Mutating a nanobody against a ribosomal subunit interface protein

The target is the ribosomal subunit interface protein from Oceanimonas.

Target sequence: MSIAITSHVIDITPAIRERIESRFEKLNRRQIALITPHVVIQKEGLNYQVEASAGLPGETLFAQAEDENLYAAINDLGQKLERQLTRYAEKPLAQRSQTAQPVAEQEEE

Starting nanobody, numbered sequentially rather than by an antibody scheme: EVQLQASGGGLVQPGGSLRLSCAASGIISSIRLMSWYRQAPGKQREVVATIFRSGATPYQDSVEGRFTISRDMAKNTVYLQMNSLKPEDTAVYFCNAIALGGSVRQYWGQGTQVTVSS

All structures here are models, and every verdict on whether a mutation changes binding is computed, not measured.

1. The first mutant combines Phe52Trp and Ser54Tyr in the binder's CDR2. Phe52 rests on the target's strand residues Val40, Glu51 and Ser53, while Ser54 hydrogen-bonds to the target's loop residue His8. The pair is predicted to bind worse and is dropped. Trp52 covers more of the target and hydrogen-bonds to its His38, while Tyr54 trades His8 for the target's Val40, Gln42 and Gln49. Two larger rings may be more than this patch comfortably accommodates.

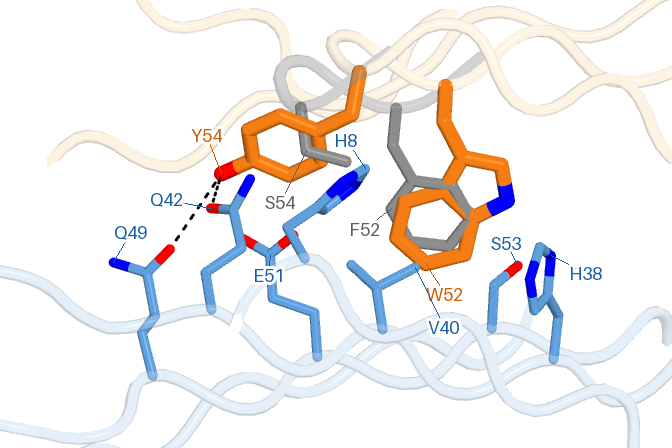
Phe52Trp and Ser54Tyr near target His8, His38, Val40 and Gln42, with old side chains gray, new ones orange and target residues blue. Throughout, dashed lines are the polar contacts of just the one model drawn; the text goes by what most predictions agree on, which may be fewer bonds.

2. Next come Ser54Val and Pro58Phe in CDR2, with Leu100Tyr in CDR3. The original residues touch the target's His8, His38 and Gln64, respectively. This mutant comes out far behind in the prediction. Val54, which has no hydroxyl, leaves His8 for the target's Gln42; Phe58 stays on His38; and Tyr100 lies against the target's Phe62 and Gln64. The lost hydrogen bond and the added bulk are both plausible costs.

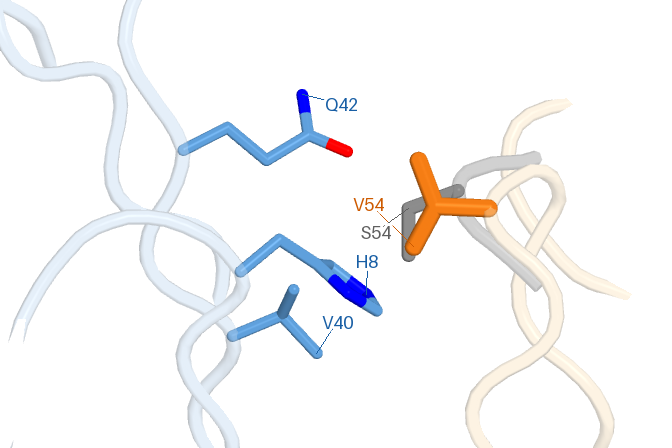
Ser54Val beside target His8, Val40 and Gln42.

3. Arg32His in CDR1 is paired with Ala56Gln in CDR2. Arg32 forms a salt bridge with the target's Glu51, hydrogen-bonds to its Gln49 and leans on its Phe62, while Ala56 sits against target Thr6. The mutant is far inferior by the score, and the model cannot place it reliably on the target. Histidine is shorter than arginine and mostly uncharged, and glutamine needs more room than alanine, so either could be responsible.

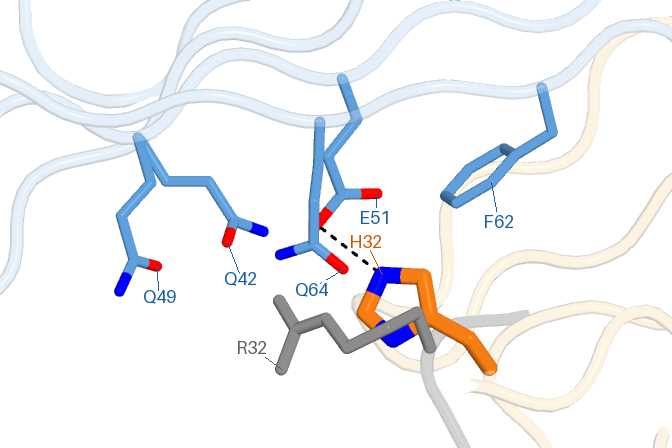
Arg32His with target Gln49, Glu51 and Phe62.

4. Ser30Arg, Thr57Ile and Ser103Thr change one residue in each CDR, none of them in steady contact with the target. The set is predicted to be harmless but offers no gain, so it is not kept. Arg30 and Ile57 still find no partner, Thr103 only grazes the target's Gln106, and the binder's Pro58 picks up target Thr36. These positions probably lie too far toward the edge for these substitutions to matter.

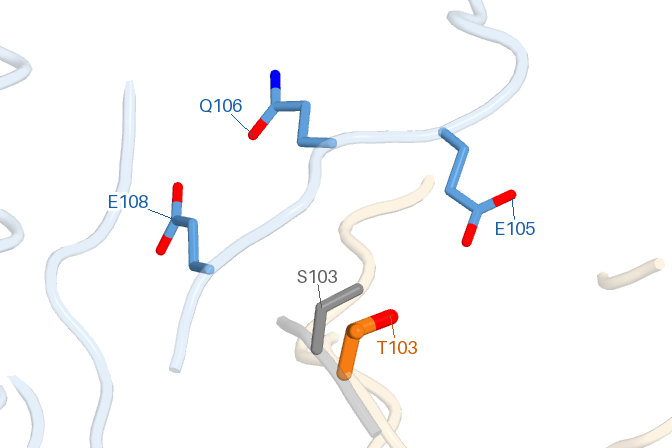
Ser103Thr near target Glu105, Gln106 and Glu108.

5. This mutant carries Ala56Leu and, in the binder's CDR3, Gln106Glu. Ala56 touches the target's Thr6, and the binder's Gln106 lies on target Thr60 and hydrogen-bonds to its backbone. Predicted binding is much worse, with no dependable bound structure to inspect. Glutamate cannot donate a hydrogen bond as the amide can, and it would bring negative charge near the target's Glu59. This is also the second heavy loss involving a larger residue at binder position 56, though neither isolates it.

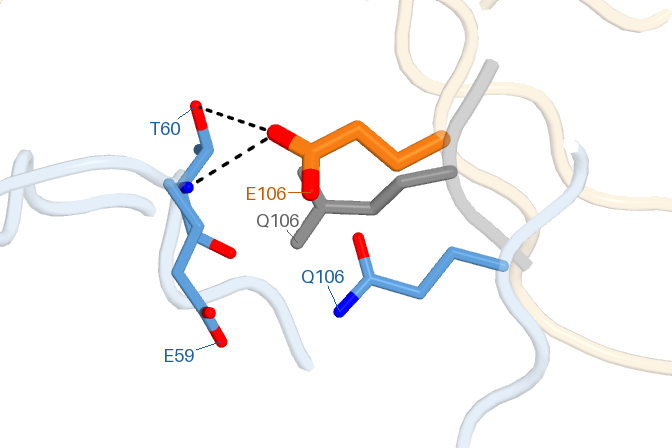
The binder's Gln106Glu with target Glu59, Thr60 and Gln106.

6. Gly102Lys, Ser103Thr and Gln106Asn all fall in the binder's CDR3. Of the old residues, only Gln106 has a steady partner, the target's Thr60. The mutant comes out ahead in the prediction and becomes the best design so far. Asn106 keeps the backbone hydrogen bond and also touches target Glu59. At the target's acidic tail, Thr103 meets Glu107, and Lys102 brushes Glu108 and Glu109. The binder's Asn96 gains a hydrogen bond to Thr60, and its Trp108 settles on target Gly58 and Glu59. The shorter amide may let this edge sit closer, and the lysine's charge may help, but the credit belongs to the set.

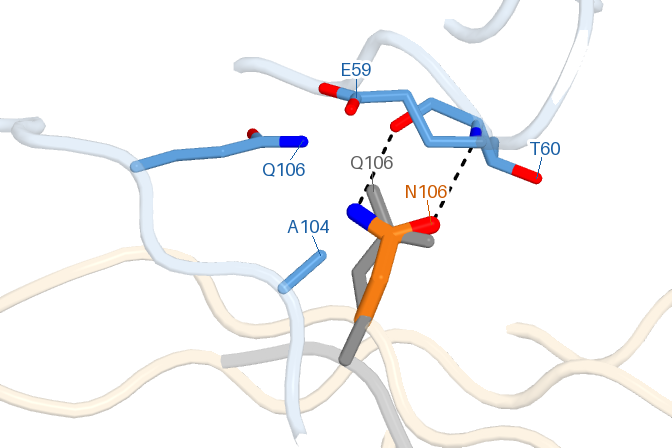
The binder's Gln106Asn with target Glu59, Thr60, Ala104 and Gln106.

7. Arg105Thr replaces a CDR3 residue that only skims the target's Ala104 and Glu105. The prediction is essentially unchanged, and the arginine stays. Thr105 makes no steady contact, which suggests that the arginine's passing encounter with the tail contributes little despite the complementary charge.

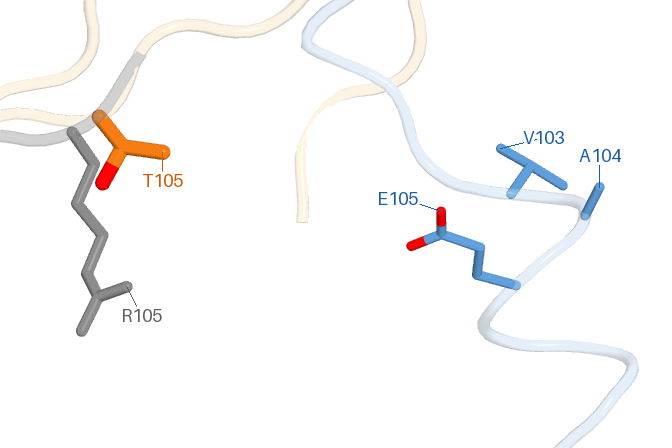
Arg105Thr near target Val103, Ala104 and Glu105.

8. Arg53Lys in CDR2 comes with Ile98Val in CDR3. Arg53 has no steady partner, whereas Ile98 sits on the target's strand residues Thr60 and Phe62. This mutant is superior by the score, and both mutations join the best design so far. Lys53 remains out of contact, and Val98 touches the same two residues as isoleucine. A slightly smaller branched side chain might fit more easily, but the contacts do not explain the gain or say which mutation provides it.

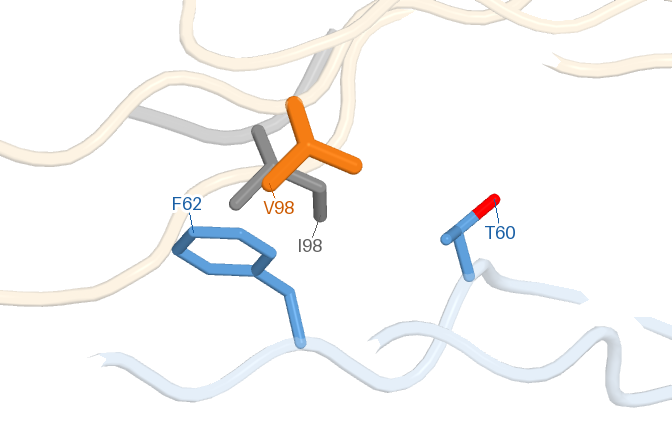
Ile98Val against target Thr60 and Phe62.

9. Leu33Asn in CDR1 is tried with Ser54Thr. Leu33 lies against the target's Phe62, and Ser54 hydrogen-bonds to its His8 and now also touches its Gln42. The combination is predicted to be very harmful. Asn33 gives up Phe62 for a hydrogen bond to target Ser53, while Thr54 keeps only faint contact with target His8, Val40 and Gln42. A polar amide is probably a poor exchange for leucine beside an aromatic ring, and threonine's extra methyl may misdirect the hydroxyl.

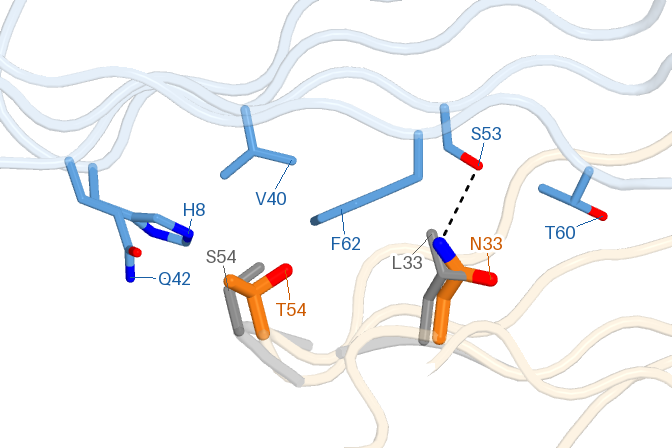
Ser54Thr and Leu33Asn with target His8, Gln42, Ser53 and Phe62.

10. Phe52Trp now appears alone. In the best design so far, Phe52 rests on the target's His38, Val40 and Ser53. The single mutant comes out behind in the prediction. Trp52 retains those partners, hydrogen-bonds to His38 and reaches target Glu51, Ala52 and Phe62, so the contacts alone do not account for the loss. The double ring may be an awkward fit, and it could have contributed to the result for mutant 1.

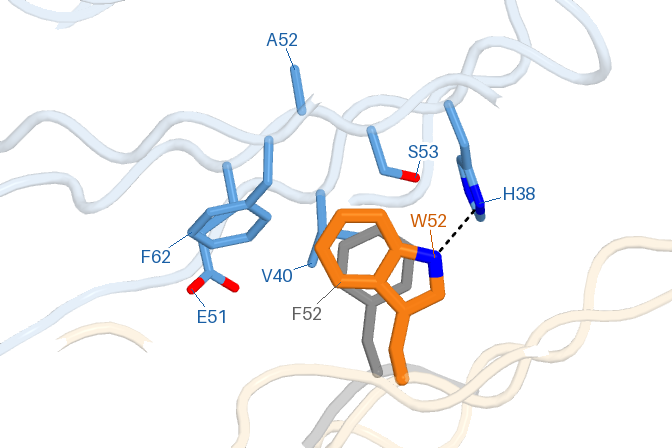
Phe52Trp with target His38, Val40, Glu51, Ser53 and Phe62.

11. Pro58Tyr and Val98Tyr alter the binder residues that touch, respectively, the target's His38 and its Thr60 and Phe62. The mutant is predicted to bind far worse, and no trustworthy pose emerges. Either tyrosine could be too bulky for a spot where a compact residue lies against the target's strands.

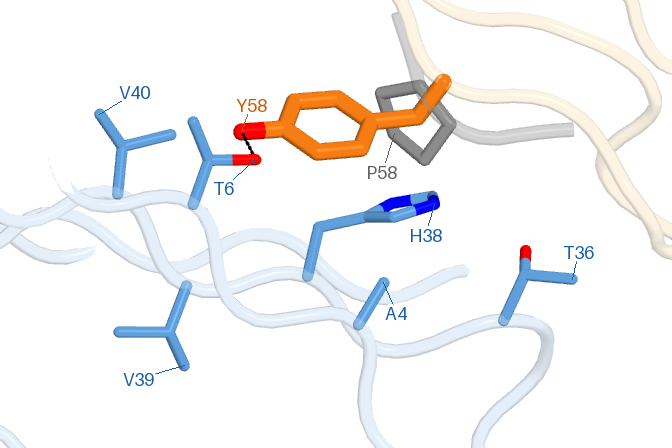
Pro58Tyr near target Thr6, Thr36, His38 and Val40.

12. Val104Met changes a CDR3 residue that sits on the target's Phe62. It is inferior by the score. Met104 only grazes Phe62 and the target's helix residue Gln84. Elsewhere, the binder's Leu100 loses Phe62 and its Ser54 loses target His8, although its Phe52 gains target Ala52. The long, flexible methionine probably seats less well on the ring than a branched side chain, shifting other contacts with it.

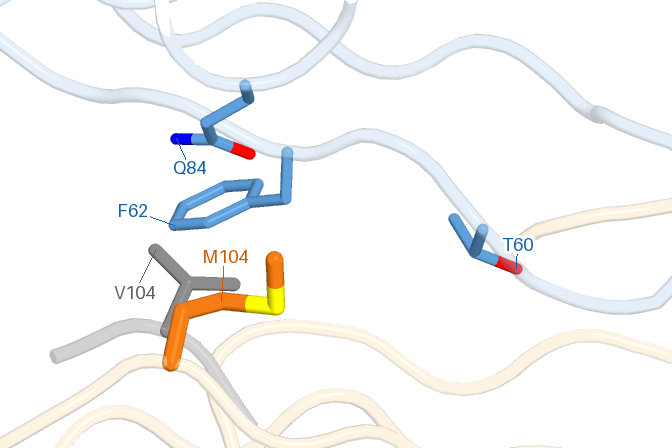
Val104Met with target Thr60, Phe62 and Gln84.

13. Leu33Val, Ser54Asn and Leu100Ile are made together. Both leucines touch the target's Phe62, Leu100 also reaches its Gln64, and Ser54 contacts its His8 and Gln42. The trio is predicted to be harmful. Val33 and Ile100 stay on Phe62, but Gln64 is lost, and Asn54 hydrogen-bonds to Gln42 instead of His8. The binder's Phe52 gains Phe62 while its Val104 loses it, and its Trp108 leaves target Glu59. Even conservative swaps seem able to disturb the fit around that ring, though the asparagine may share the blame.

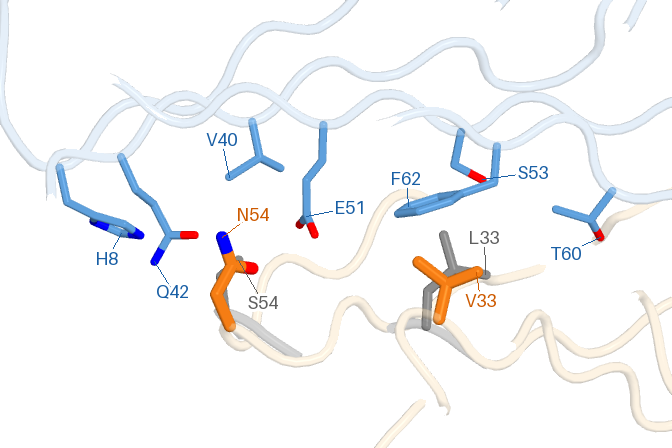
Ser54Asn and Leu33Val with target His8, Gln42 and Phe62.

14. Val104Ile adds one carbon to a binder residue resting on the target's Phe62. It is predicted to be harmless, with no advantage, so valine is retained. Ile104 keeps the Phe62 contact. Taken with the methionine result, this suggests that the position prefers a beta-branched hydrophobic side chain and has a little room to spare.

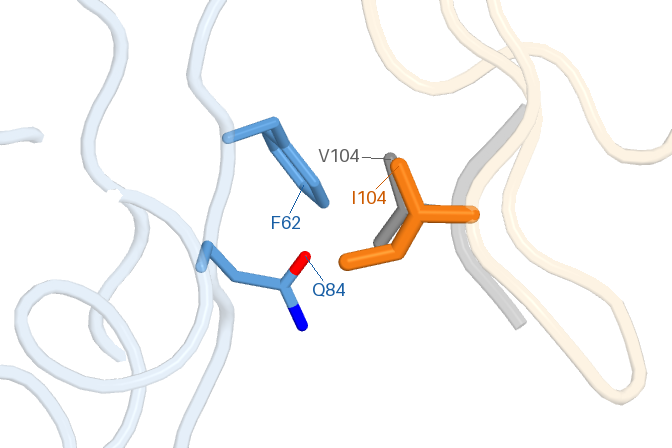
Val104Ile with target Phe62 and Gln84.

15. Arg32Lys is combined with Phe52Tyr. Arg32 pairs with the target's Glu51 and leans on its Phe62, while Phe52 covers its His38, Val40 and Ser53. The mutant comes out about level in the prediction and is not adopted. Lys32 keeps Phe62 but exchanges the salt bridge for a hydrogen bond to target Gln64. Tyr52 hydrogen-bonds to His38 and Ser53, including their backbones, while the binder's Ser54 loses target His8. The new bonds may offset the lost ones, so neither the salt bridge nor the His8 bond looks indispensable.

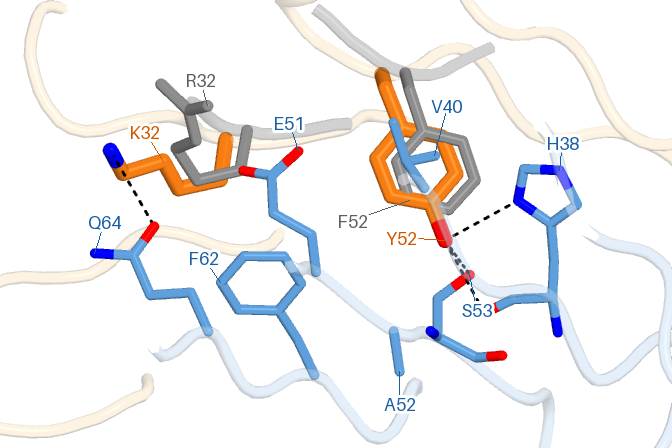
Phe52Tyr and Arg32Lys with target His38, Glu51, Ser53, Phe62 and Gln64.

16. Pro58Asn replaces the CDR2 proline that lies against the target's His38. This mutant is predicted to bind better and takes over as the best design so far. Asn58 preserves the contact and adds a hydrogen bond to His38, and the binder's framework residue Val47 gains target Thr36. A small amide likely suits the histidine because it offers a polar partner, which proline cannot, without aromatic bulk.

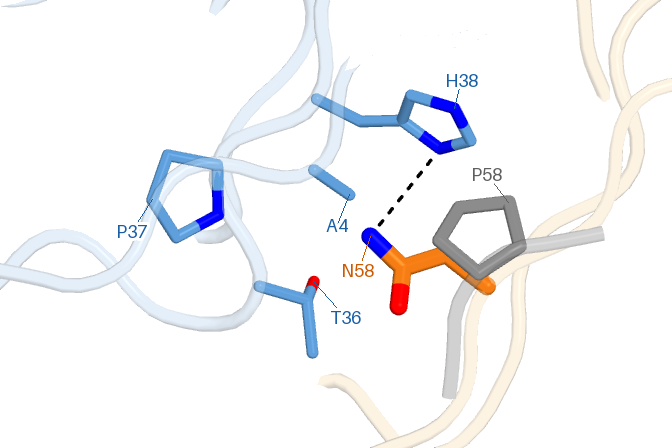
Pro58Asn with target Ala4, Thr36, Pro37 and His38.

17. Arg32Leu, Phe52Leu and Leu100Tyr span all three CDRs. The old residues supply, in order, the salt bridge to target Glu51, the ring over target His38, Val40 and Ser53, and contacts with target Phe62 and Gln64. The mutant is far inferior by the score. Leu32 keeps Phe62 but cannot form a salt bridge, Leu52 hardly reaches the surface, and Tyr100 has no steady partner. The binder also loses target His8 and Thr6. New contacts from its Leu33 to target Thr60 and its Asn58 to the target's Thr36 backbone apparently cannot offset so many losses.

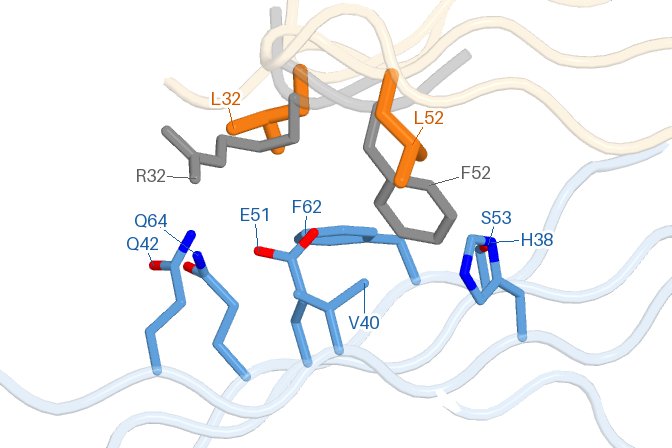
Phe52Leu and Arg32Leu with target His38, Val40, Glu51, Ser53 and Phe62.

18. Gly101Glu puts a charged side chain at a CDR3 position with no steady target contact. It is predicted to be neutral and is not kept. Glu101 finds no partner either, probably because it faces solvent, and the neighbouring Leu100 loses target Phe62 without an evident net cost.

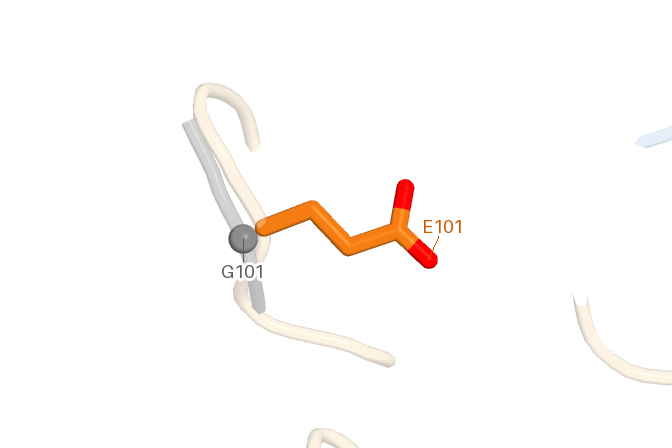
Gly101Glu, with no target residue close enough to be drawn.

The best design overall is mutant 16, which carries Arg53Lys, Ile98Val, Pro58Asn, Gly102Lys, Ser103Thr and Gln106Asn. It is predicted to bind far better than the starting nanobody, and its interface is modelled with confidence.

Final sequence: EVQLQASGGGLVQPGGSLRLSCAASGIISSIRLMSWYRQAPGKQREVVATIFKSGATNYQDSVEGRFTISRDMAKNTVYLQMNSLKPEDTAVYFCNAVALGKTVRNYWGQGTQVTVSS

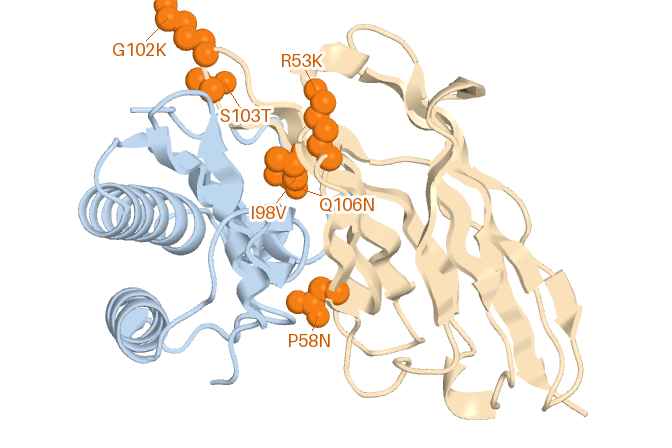
The final complex, with the target pale blue, the binder pale orange and side chains that differ from the start shown as orange spheres.

The predictions favor a binder that surrounds the target's Phe62 with modest hydrophobic side chains: Leu33, Val98, Leu100 and valine or isoleucine at 104. They favor a single aromatic ring at binder position 52, over target His38, Val40 and Ser53, and a long, positive residue at 32, near target Glu51. Tyr52 and Lys32 are tolerated, though only tried together.

Small polar residues are favored around that core. Asn58 opposite target His38 is the one improvement traced to a single mutation. The binder's Asn106, Asn96 and framework Tyr37 hydrogen-bond to the target's Glu59–Thr60 edge, while its Gln44, Val47 and Trp108 rest on neighbouring target loops. Ser54 by target His8 and Ala56 by target Thr6 look best left small, although their replacements always come with other mutations.

The clearest things to avoid in the binder are tryptophan at 52 and methionine at 104, each predicted to be harmful alone. On weaker evidence from combined mutants, the predictions also disfavor aromatics at 58, 98 and 100, histidine or leucine at 32, asparagine at 33, leucine at 52 and glutamate at 106. The substitutions tried at binder positions 30, 57, 101 and 105 make little predicted difference.